Engineer: A glutamate with an arginine close by marks this site on a TIGR02391 family protein from Pseudomonas. The binder is a nanobody.

The target sequence is: MIFGYIDLAVRFFDSPDLAISTAFRRLEDIVRDRIGVYDKSGSNLFKRAFEGDQSVLHWDDLDRGEQTGKSGLFVAVFLAYRNPRAHREMITDPSEAVREFMLINQLYILEALSIPRVNDVSV

The starting nanobody is: QVQLQESGGGLVQAGGSLRLSCAASGSIFSVNSMGWYRQAPGKQRELVAHSGRSGYANYADSVKGRFTISRDNAKNTVYLQMNSLKPEDTAVYYCNARILDYYGGGSDYWGQGTQVTVSS

Here is the predicted structure of the unmutated complex.
Amino acid sequence: MIFGYIDLAVRFFDSPDLAISTAFRRLEDIVRDRIGVYDKSGSNLFKRAFEGDQSVLHWDDLDRGEQTGKSGLFVAVFLAYRNPRAHREMITDPSEAVREFMLINQLYILEALSIPRVNDVSV
Amino acid sequence: QVQLQESGGGLVQAGGSLRLSCAASGSIFSVNSMGWYRQAPGKQRELVAHSGRSGYANYADSVKGRFTISRDNAKNTVYLQMNSLKPEDTAVYYCNARILDYYGGGSDYWGQGTQVTVSS
């Protein structure tokens, strides 16, 4: 799949708020399809995907604190930035929109780097 | 545009060994991880072993201690050394690679599979 995020970045200047909203939705769809859990959305989806020792996905060779930090970033960003957009119309200052878009881009990178969990090998 | 080619499967008696290989070729920017899945008749495909970009290896409990995954990053190739094989290891073994594009996206690619049959 080579059509993830780049088309939104190219069109960002034309409609920053639409690009941001679409980026959040696509990330949910990517993760939902990847872990096969279609009855979850938002923070609950990302908790199932990344949170805890029984998560479906994790990151290679990281300690527990780093795993917790990276999984928490998904949840926090969606609560802080995606959920307000779902509840009201937003017109975001262009400089704030760029910063928010780059934050979402980091989540895409983390998703791309994540791998399926086989067994808990923290011991 | 990316192709995975498995090799090394076959028929072996219980207690024996096999080494699987899988090479990734084509338009590859960066390989994040490579791994092995298997699927026995009538069963779900299961993850057997996975090797990340740092070389960290992870194994299913059923194969831990008997199977060893390794990578040759220069050749974009992953190996699975299977020792002390049991009849229950009989399955089609599939190679998987998670490959990153230049823009930070990731995609999973799959090989066609190689049959491993362990006879008693």

How do they meet?

Analyst: Every structure and every shift in binding here is a computed prediction, with no measurement to confirm it. That glutamate, target E111, forms a salt bridge with binder R98, near target R34. The nanobody also covers the helix end at target A112 and L113, the following loop through V118, and another loop at D60. Each candidate is compared with the reference, the best design so far.

Engineer: What comes of N32→T + R98→S?

Analyst: Predicted affinity is far lower. In the reference, N32 in CDR1 hydrogen-bonds to the backbone of target L113, while R98 in CDR3 holds target E111 and the backbone of A112. The candidate has no reliable binding mode, and the two mutations cannot be judged separately.

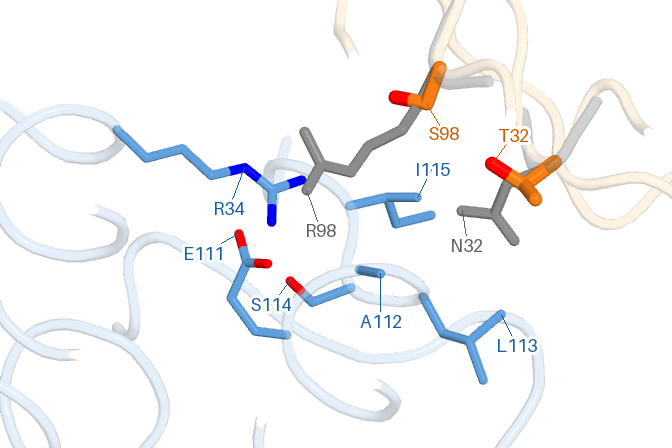
N32→T + R98→S is overlaid on the earlier pose near target R34, E111 and L113, with old side chains gray, new ones orange and target residues blue. Dashes in these pictures mark polar contacts in a single prediction; the description keeps to bonds found in a majority of the models.

Engineer: And R98→P + Y109→K?

Analyst: This candidate is far inferior by the score. Both positions are in CDR3, where Y109 has no consistent target contact. Proline cannot replace the salt bridge to target E111 and restricts the backbone, which may explain why no convincing complex emerges, though the lysine could contribute.

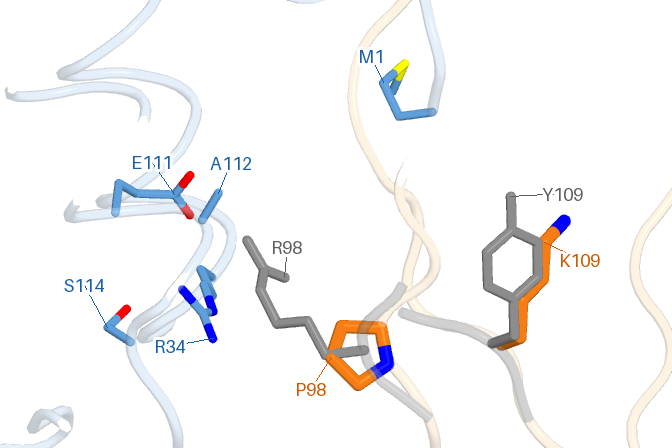
R98→P + Y109→K is placed on the earlier pose beside target M1, R34 and E111.

Engineer: What about L100→H alone?

Analyst: Its predicted affinity is much lower. This CDR3 leucine rests against target A112 and L113, and with histidine the nanobody's placement becomes uncertain. A polar ring probably suits that nonpolar patch poorly.

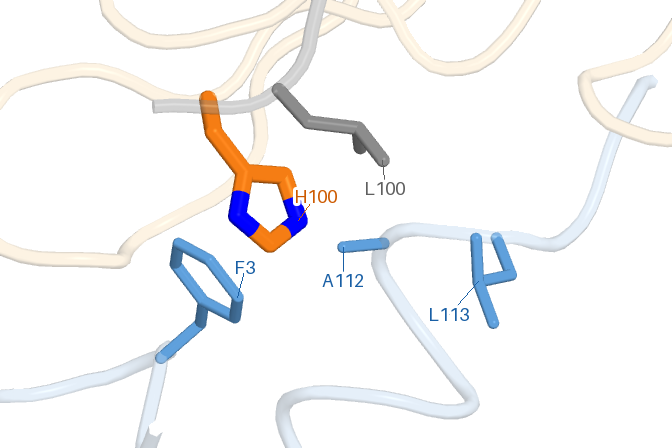
L100→H is shown with target F3, A112 and L113.

Engineer: How does H50→Q fare?

Analyst: It is superior by the score and becomes the reference. At this CDR2 position, glutamine keeps the histidine's packing against target I115 and adds a hydrogen bond to the backbone of target P116. Its flexible amide plausibly reaches a carbonyl that the ring cannot. Elsewhere, binder D61 and S62 gain contacts with target D120.

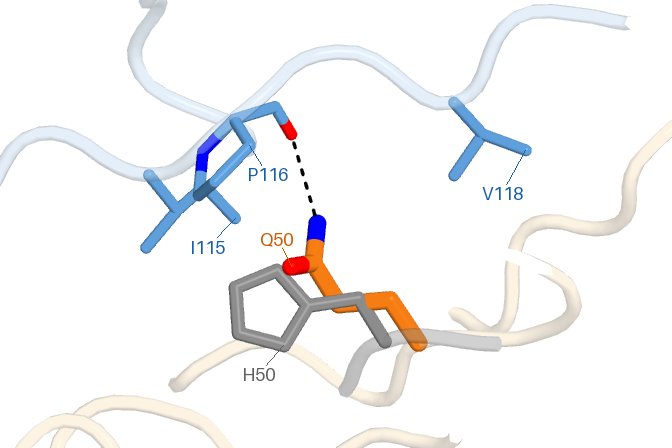
H50→Q appears beside target I115, P116 and V118.

Engineer: With Q50 in place, what does R53→M + R98→Y do?

Analyst: It makes predicted affinity far lower. R53 in CDR2 lies against target L113, and R98 engages target E111 and the backbones of A112 and S114. The candidate finds no dependable pose. Losing the charge at binder position 98 is a likely cause, but the pair does not isolate it.

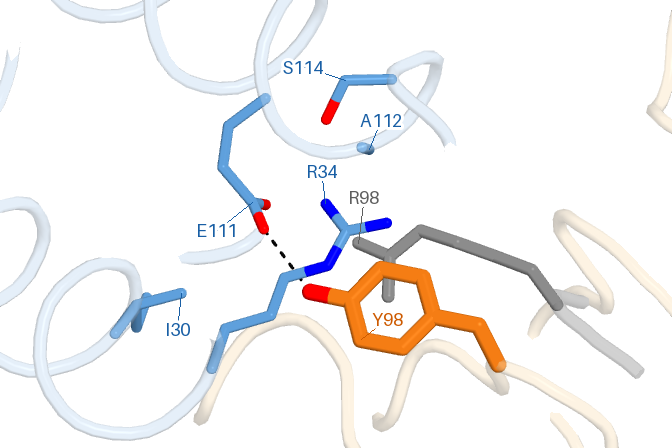
R98→Y is drawn among target I30, R34, E111 and A112.

Engineer: And R98→H by itself?

Analyst: That is far inferior by the score. Replacing this arginine alone is enough to leave the complex poorly defined. Histidine is shorter and mostly neutral, so it presumably cannot reach both target E111 and the nearby backbone. Those bonds seem to outweigh any repulsion between the arginine and target R34.

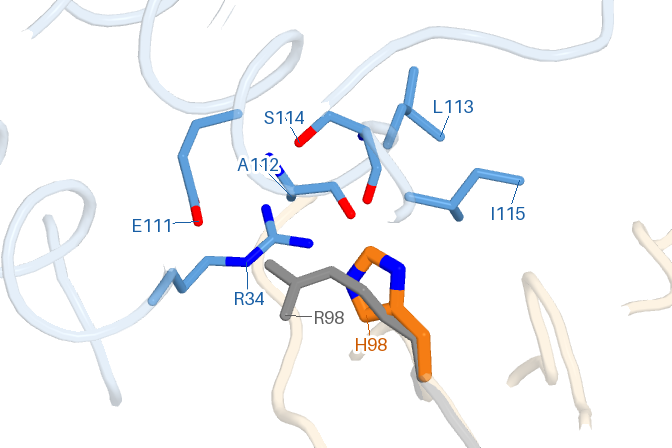
R98→H is superimposed on the earlier pose with target R34, E111, A112 and S114.

Engineer: What happens with N32→L + Q50→H?

Analyst: Predicted affinity ends up much lower. Leucine has no polar group to bond to the backbone of target L113, and histidine removes the amide that reaches target P116. No clear pose results. Since the starting design docks with H50, suspicion falls on the leucine, although it is not tested alone.

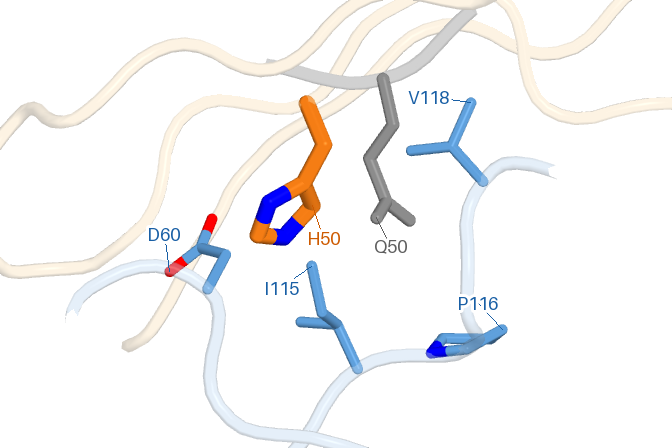
Q50→H is shown near target D60, I115, P116 and V118.

Engineer: How about G106→S?

Analyst: By the score, it is far inferior. This CDR3 glycine only grazes target A112, yet the serine candidate cannot be placed with confidence. The contacts do not explain this. The loop may need glycine's small size or backbone freedom.

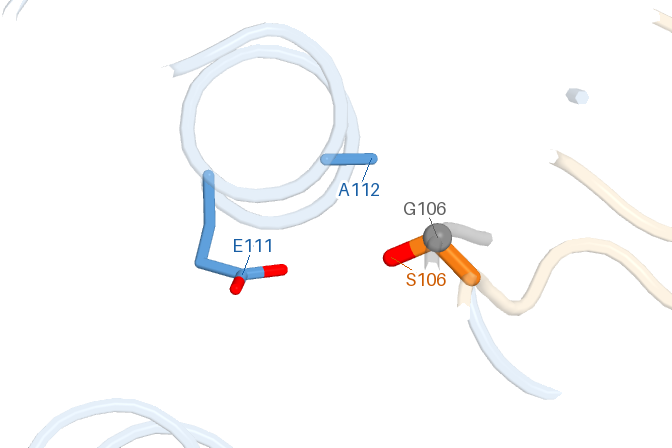
G106→S appears with target E111 and A112.

Engineer: What is the result of S54→Q + L100→R?

Analyst: Far lower predicted affinity. S54 in CDR2 hydrogen-bonds to target D60 and touches target D61, while L100 sits against target A112. Glutamine may crowd the first spot, and arginine brings charge to a nonpolar one. Either could account for the lack of a settled pose.

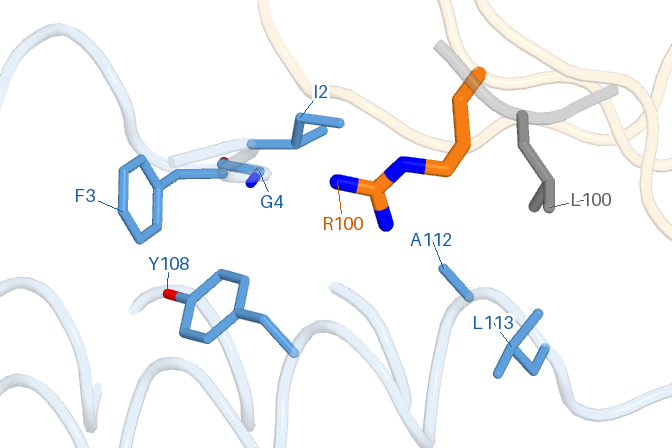
L100→R is drawn with target F3, Y108, A112 and L113.

Engineer: And Y59→H + S107→Y?

Analyst: Predicted affinity is higher, and both mutations join the reference. Position 59 in CDR2 only brushes target V118 with either residue. In CDR3, S107 has no lasting contact, whereas tyrosine reaches target I2. That added packing may be the benefit, though neither mutation is isolated. Binder S62 meanwhile loses its hydrogen bond to target D120.

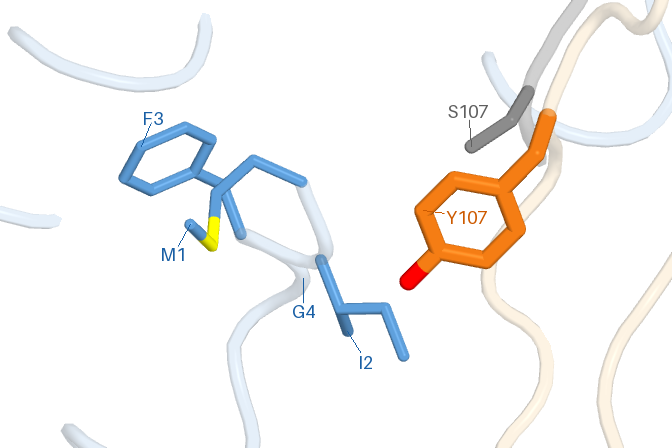
S107→Y is shown beside target M1, I2, F3 and G4.

Engineer: Where does R53→P + Y56→K land?

Analyst: It is superior by the score, so both CDR2 mutations carry forward. In the outgoing reference, R53 forms a salt bridge with target D61 and touches L113. Proline instead nestles against target D60 and I115, and binder S54 gains a backbone hydrogen bond to D60. Position 56 skims target D60 before and after. Proline may hold the loop in a shape that fits, but the lysine could also help near the acidic target loop.

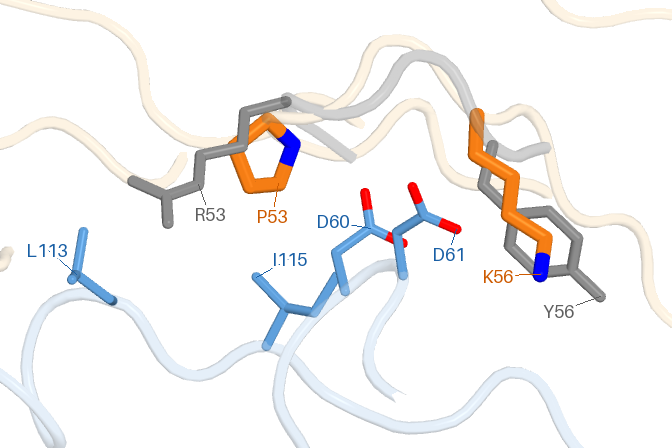
R53→P + Y56→K appears with target D60, D61, L113 and I115.

Engineer: What does L100→F give?

Analyst: Lower predicted affinity. Phenylalanine contacts target A112 and L113 as leucine does, but binder Y103 loses its packing against target I6. The larger ring may push the rest of CDR3 out of position, suggesting that shape matters along with nonpolar character.

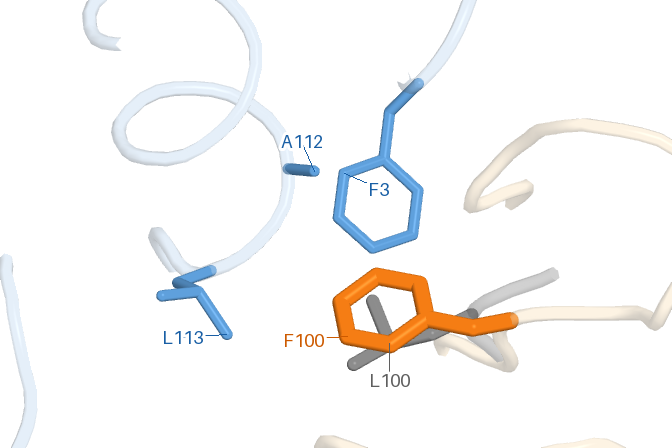
L100→F is drawn against target F3, A112 and L113.

Engineer: How does N58→I + R98→K compare?

Analyst: It is far inferior by the score. N58 in CDR2 lies against target V118, and R98 combines its salt bridge with hydrogen bonds to the backbones of target E111 and A112. The candidate has no trustworthy pose. Lysine keeps the charge but lacks arginine's spread of hydrogen-bond donors, so charge alone may be insufficient. The isoleucine could share the blame.

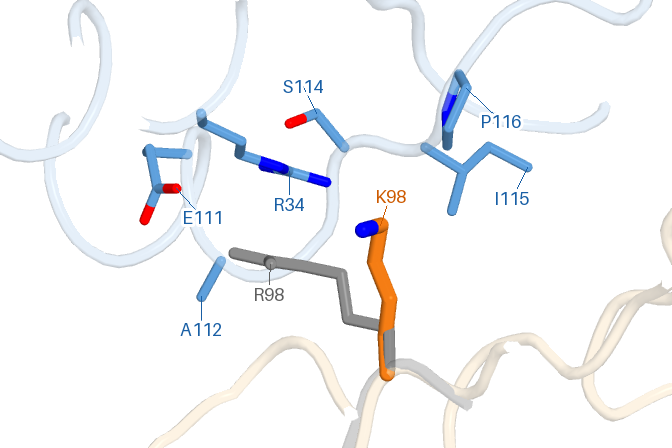
R98→K is laid over the earlier pose near target R34, E111 and A112.

Engineer: What about Q50→H + S54→L?

Analyst: For this pair, predicted affinity is lower. Histidine touches target I115 and P116 but gives up the backbone hydrogen bond. Leucine keeps contact with target D61 but loses the hydrogen bonds to target D60. Binder K56 now leans on D60, which apparently does not make up for those polar contacts.

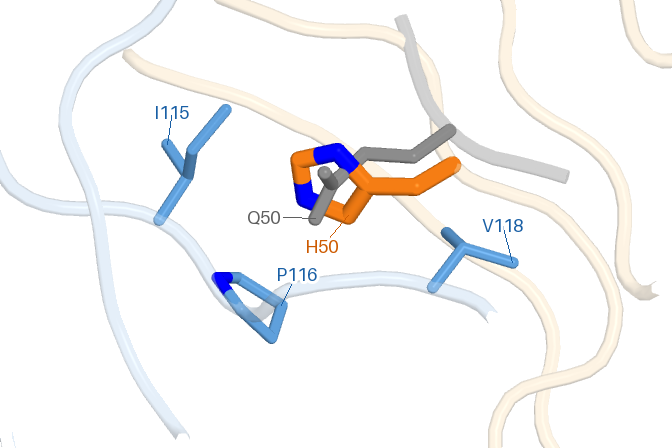
Q50→H is shown with target I115, P116 and V118.

Engineer: And N58→T + L100→I?

Analyst: It is about level by the score, so the reference stays. Threonine preserves the contact with target V118, isoleucine preserves those with target A112 and L113, and binder Q50 adds packing against target P116. Side chains of similar size and character seem acceptable at both positions.

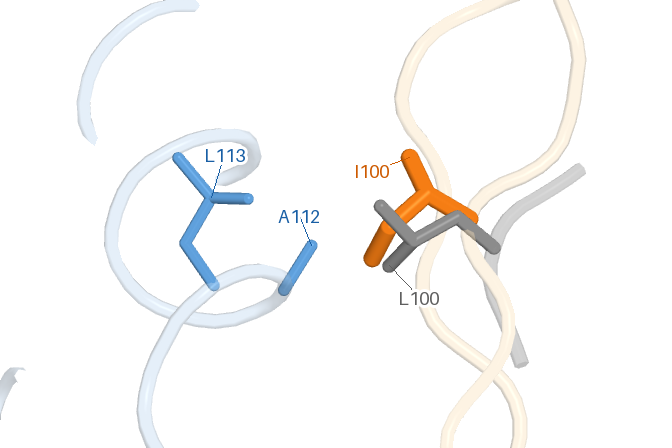
L100→I appears next to target A112 and L113.

Engineer: What follows from D101→Y + Y103→K?

Analyst: Predicted affinity is essentially unchanged, and neither CDR3 mutation is kept. Position 101 makes no regular target contact either way. Lysine at 103 only glances off target I6, where tyrosine packs, so that contact appears dispensable. Its loss may therefore not be the whole explanation for L100→F.

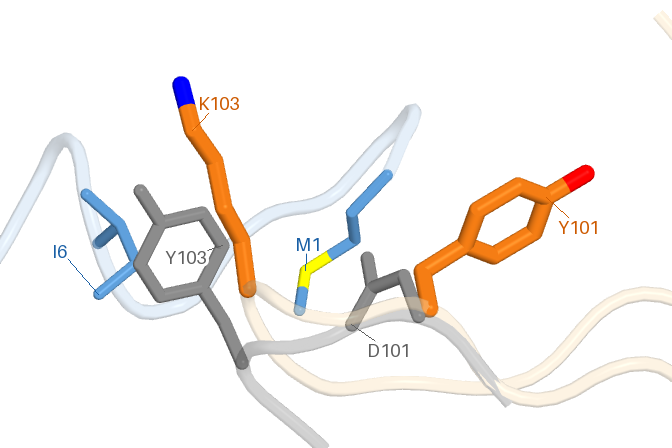
D101→Y + Y103→K is drawn with target M1 and I6.

Engineer: How does S33→W + N58→P turn out?

Analyst: Far inferior by the score. S33 in CDR1 hardly meets target I115, while tryptophan presses against I115 and P116, and binder P53 loses its own contact with I115. Proline at 58 still touches target V118. The bulky ring may displace CDR2, or the new proline may distort its backbone.

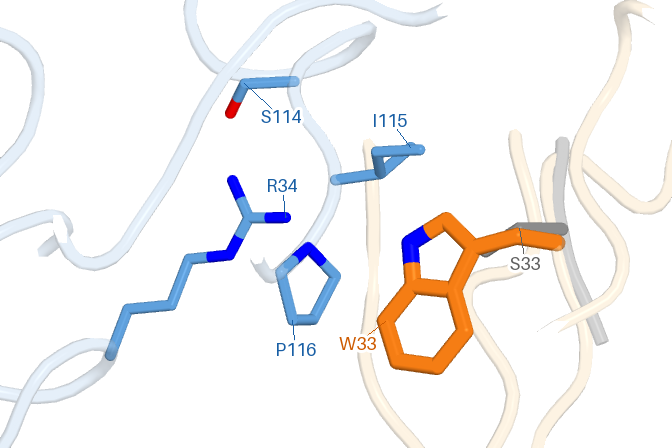
S33→W is shown among target R34, S114, I115 and P116.

Engineer: Which design is best overall?

Analyst: The one carrying H50→Q + R53→P + Y56→K + Y59→H + S107→Y. Its predicted affinity is far higher than the starting design's, and its interface is modelled with confidence. That model also has a salt bridge from binder D108 to target R34, while the packing of Y107 against target I2 is no longer among its steady contacts.

Its sequence is: QVQLQESGGGLVQAGGSLRLSCAASGSIFSVNSMGWYRQAPGKQRELVAQSGPSGKANHADSVKGRFTISRDNAKNTVYLQMNSLKPEDTAVYYCNARILDYYGGGYDYWGQGTQVTVSS

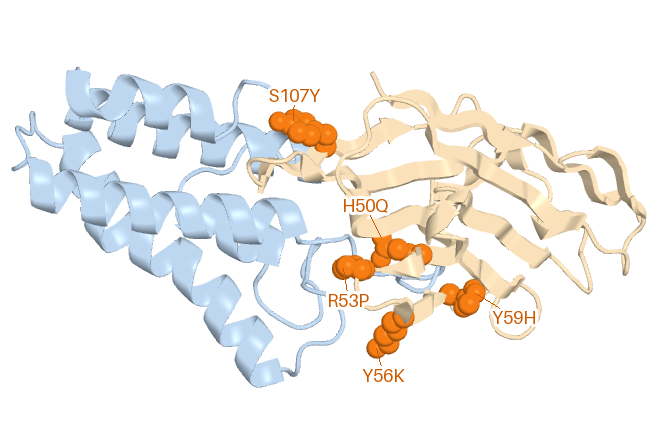
The whole final complex shows the target in pale blue, the binder in pale orange and the side chains that differ from the start as orange spheres.

Engineer: So what does this target want from a binder?

Analyst: The predictions favor arginine at binder position 98, pairing with target E111 and bonding to the backbone at the helix end. They favor a medium aliphatic residue at 100, leucine or probably isoleucine, over target A112 and L113. Amides at binder 32 and 50 suit the backbone of target L113 and P116. Serine at 54 supplies hydrogen bonds to target D60, apparently helped by proline at 53, and asparagine or threonine at 58 covers target V118.

They argue against replacing binder R98 or G106, or putting a polar or aromatic residue at 100. Bulk at binder 33 or 54 and proline at 58 also look unfavorable, though that evidence comes only from paired mutations.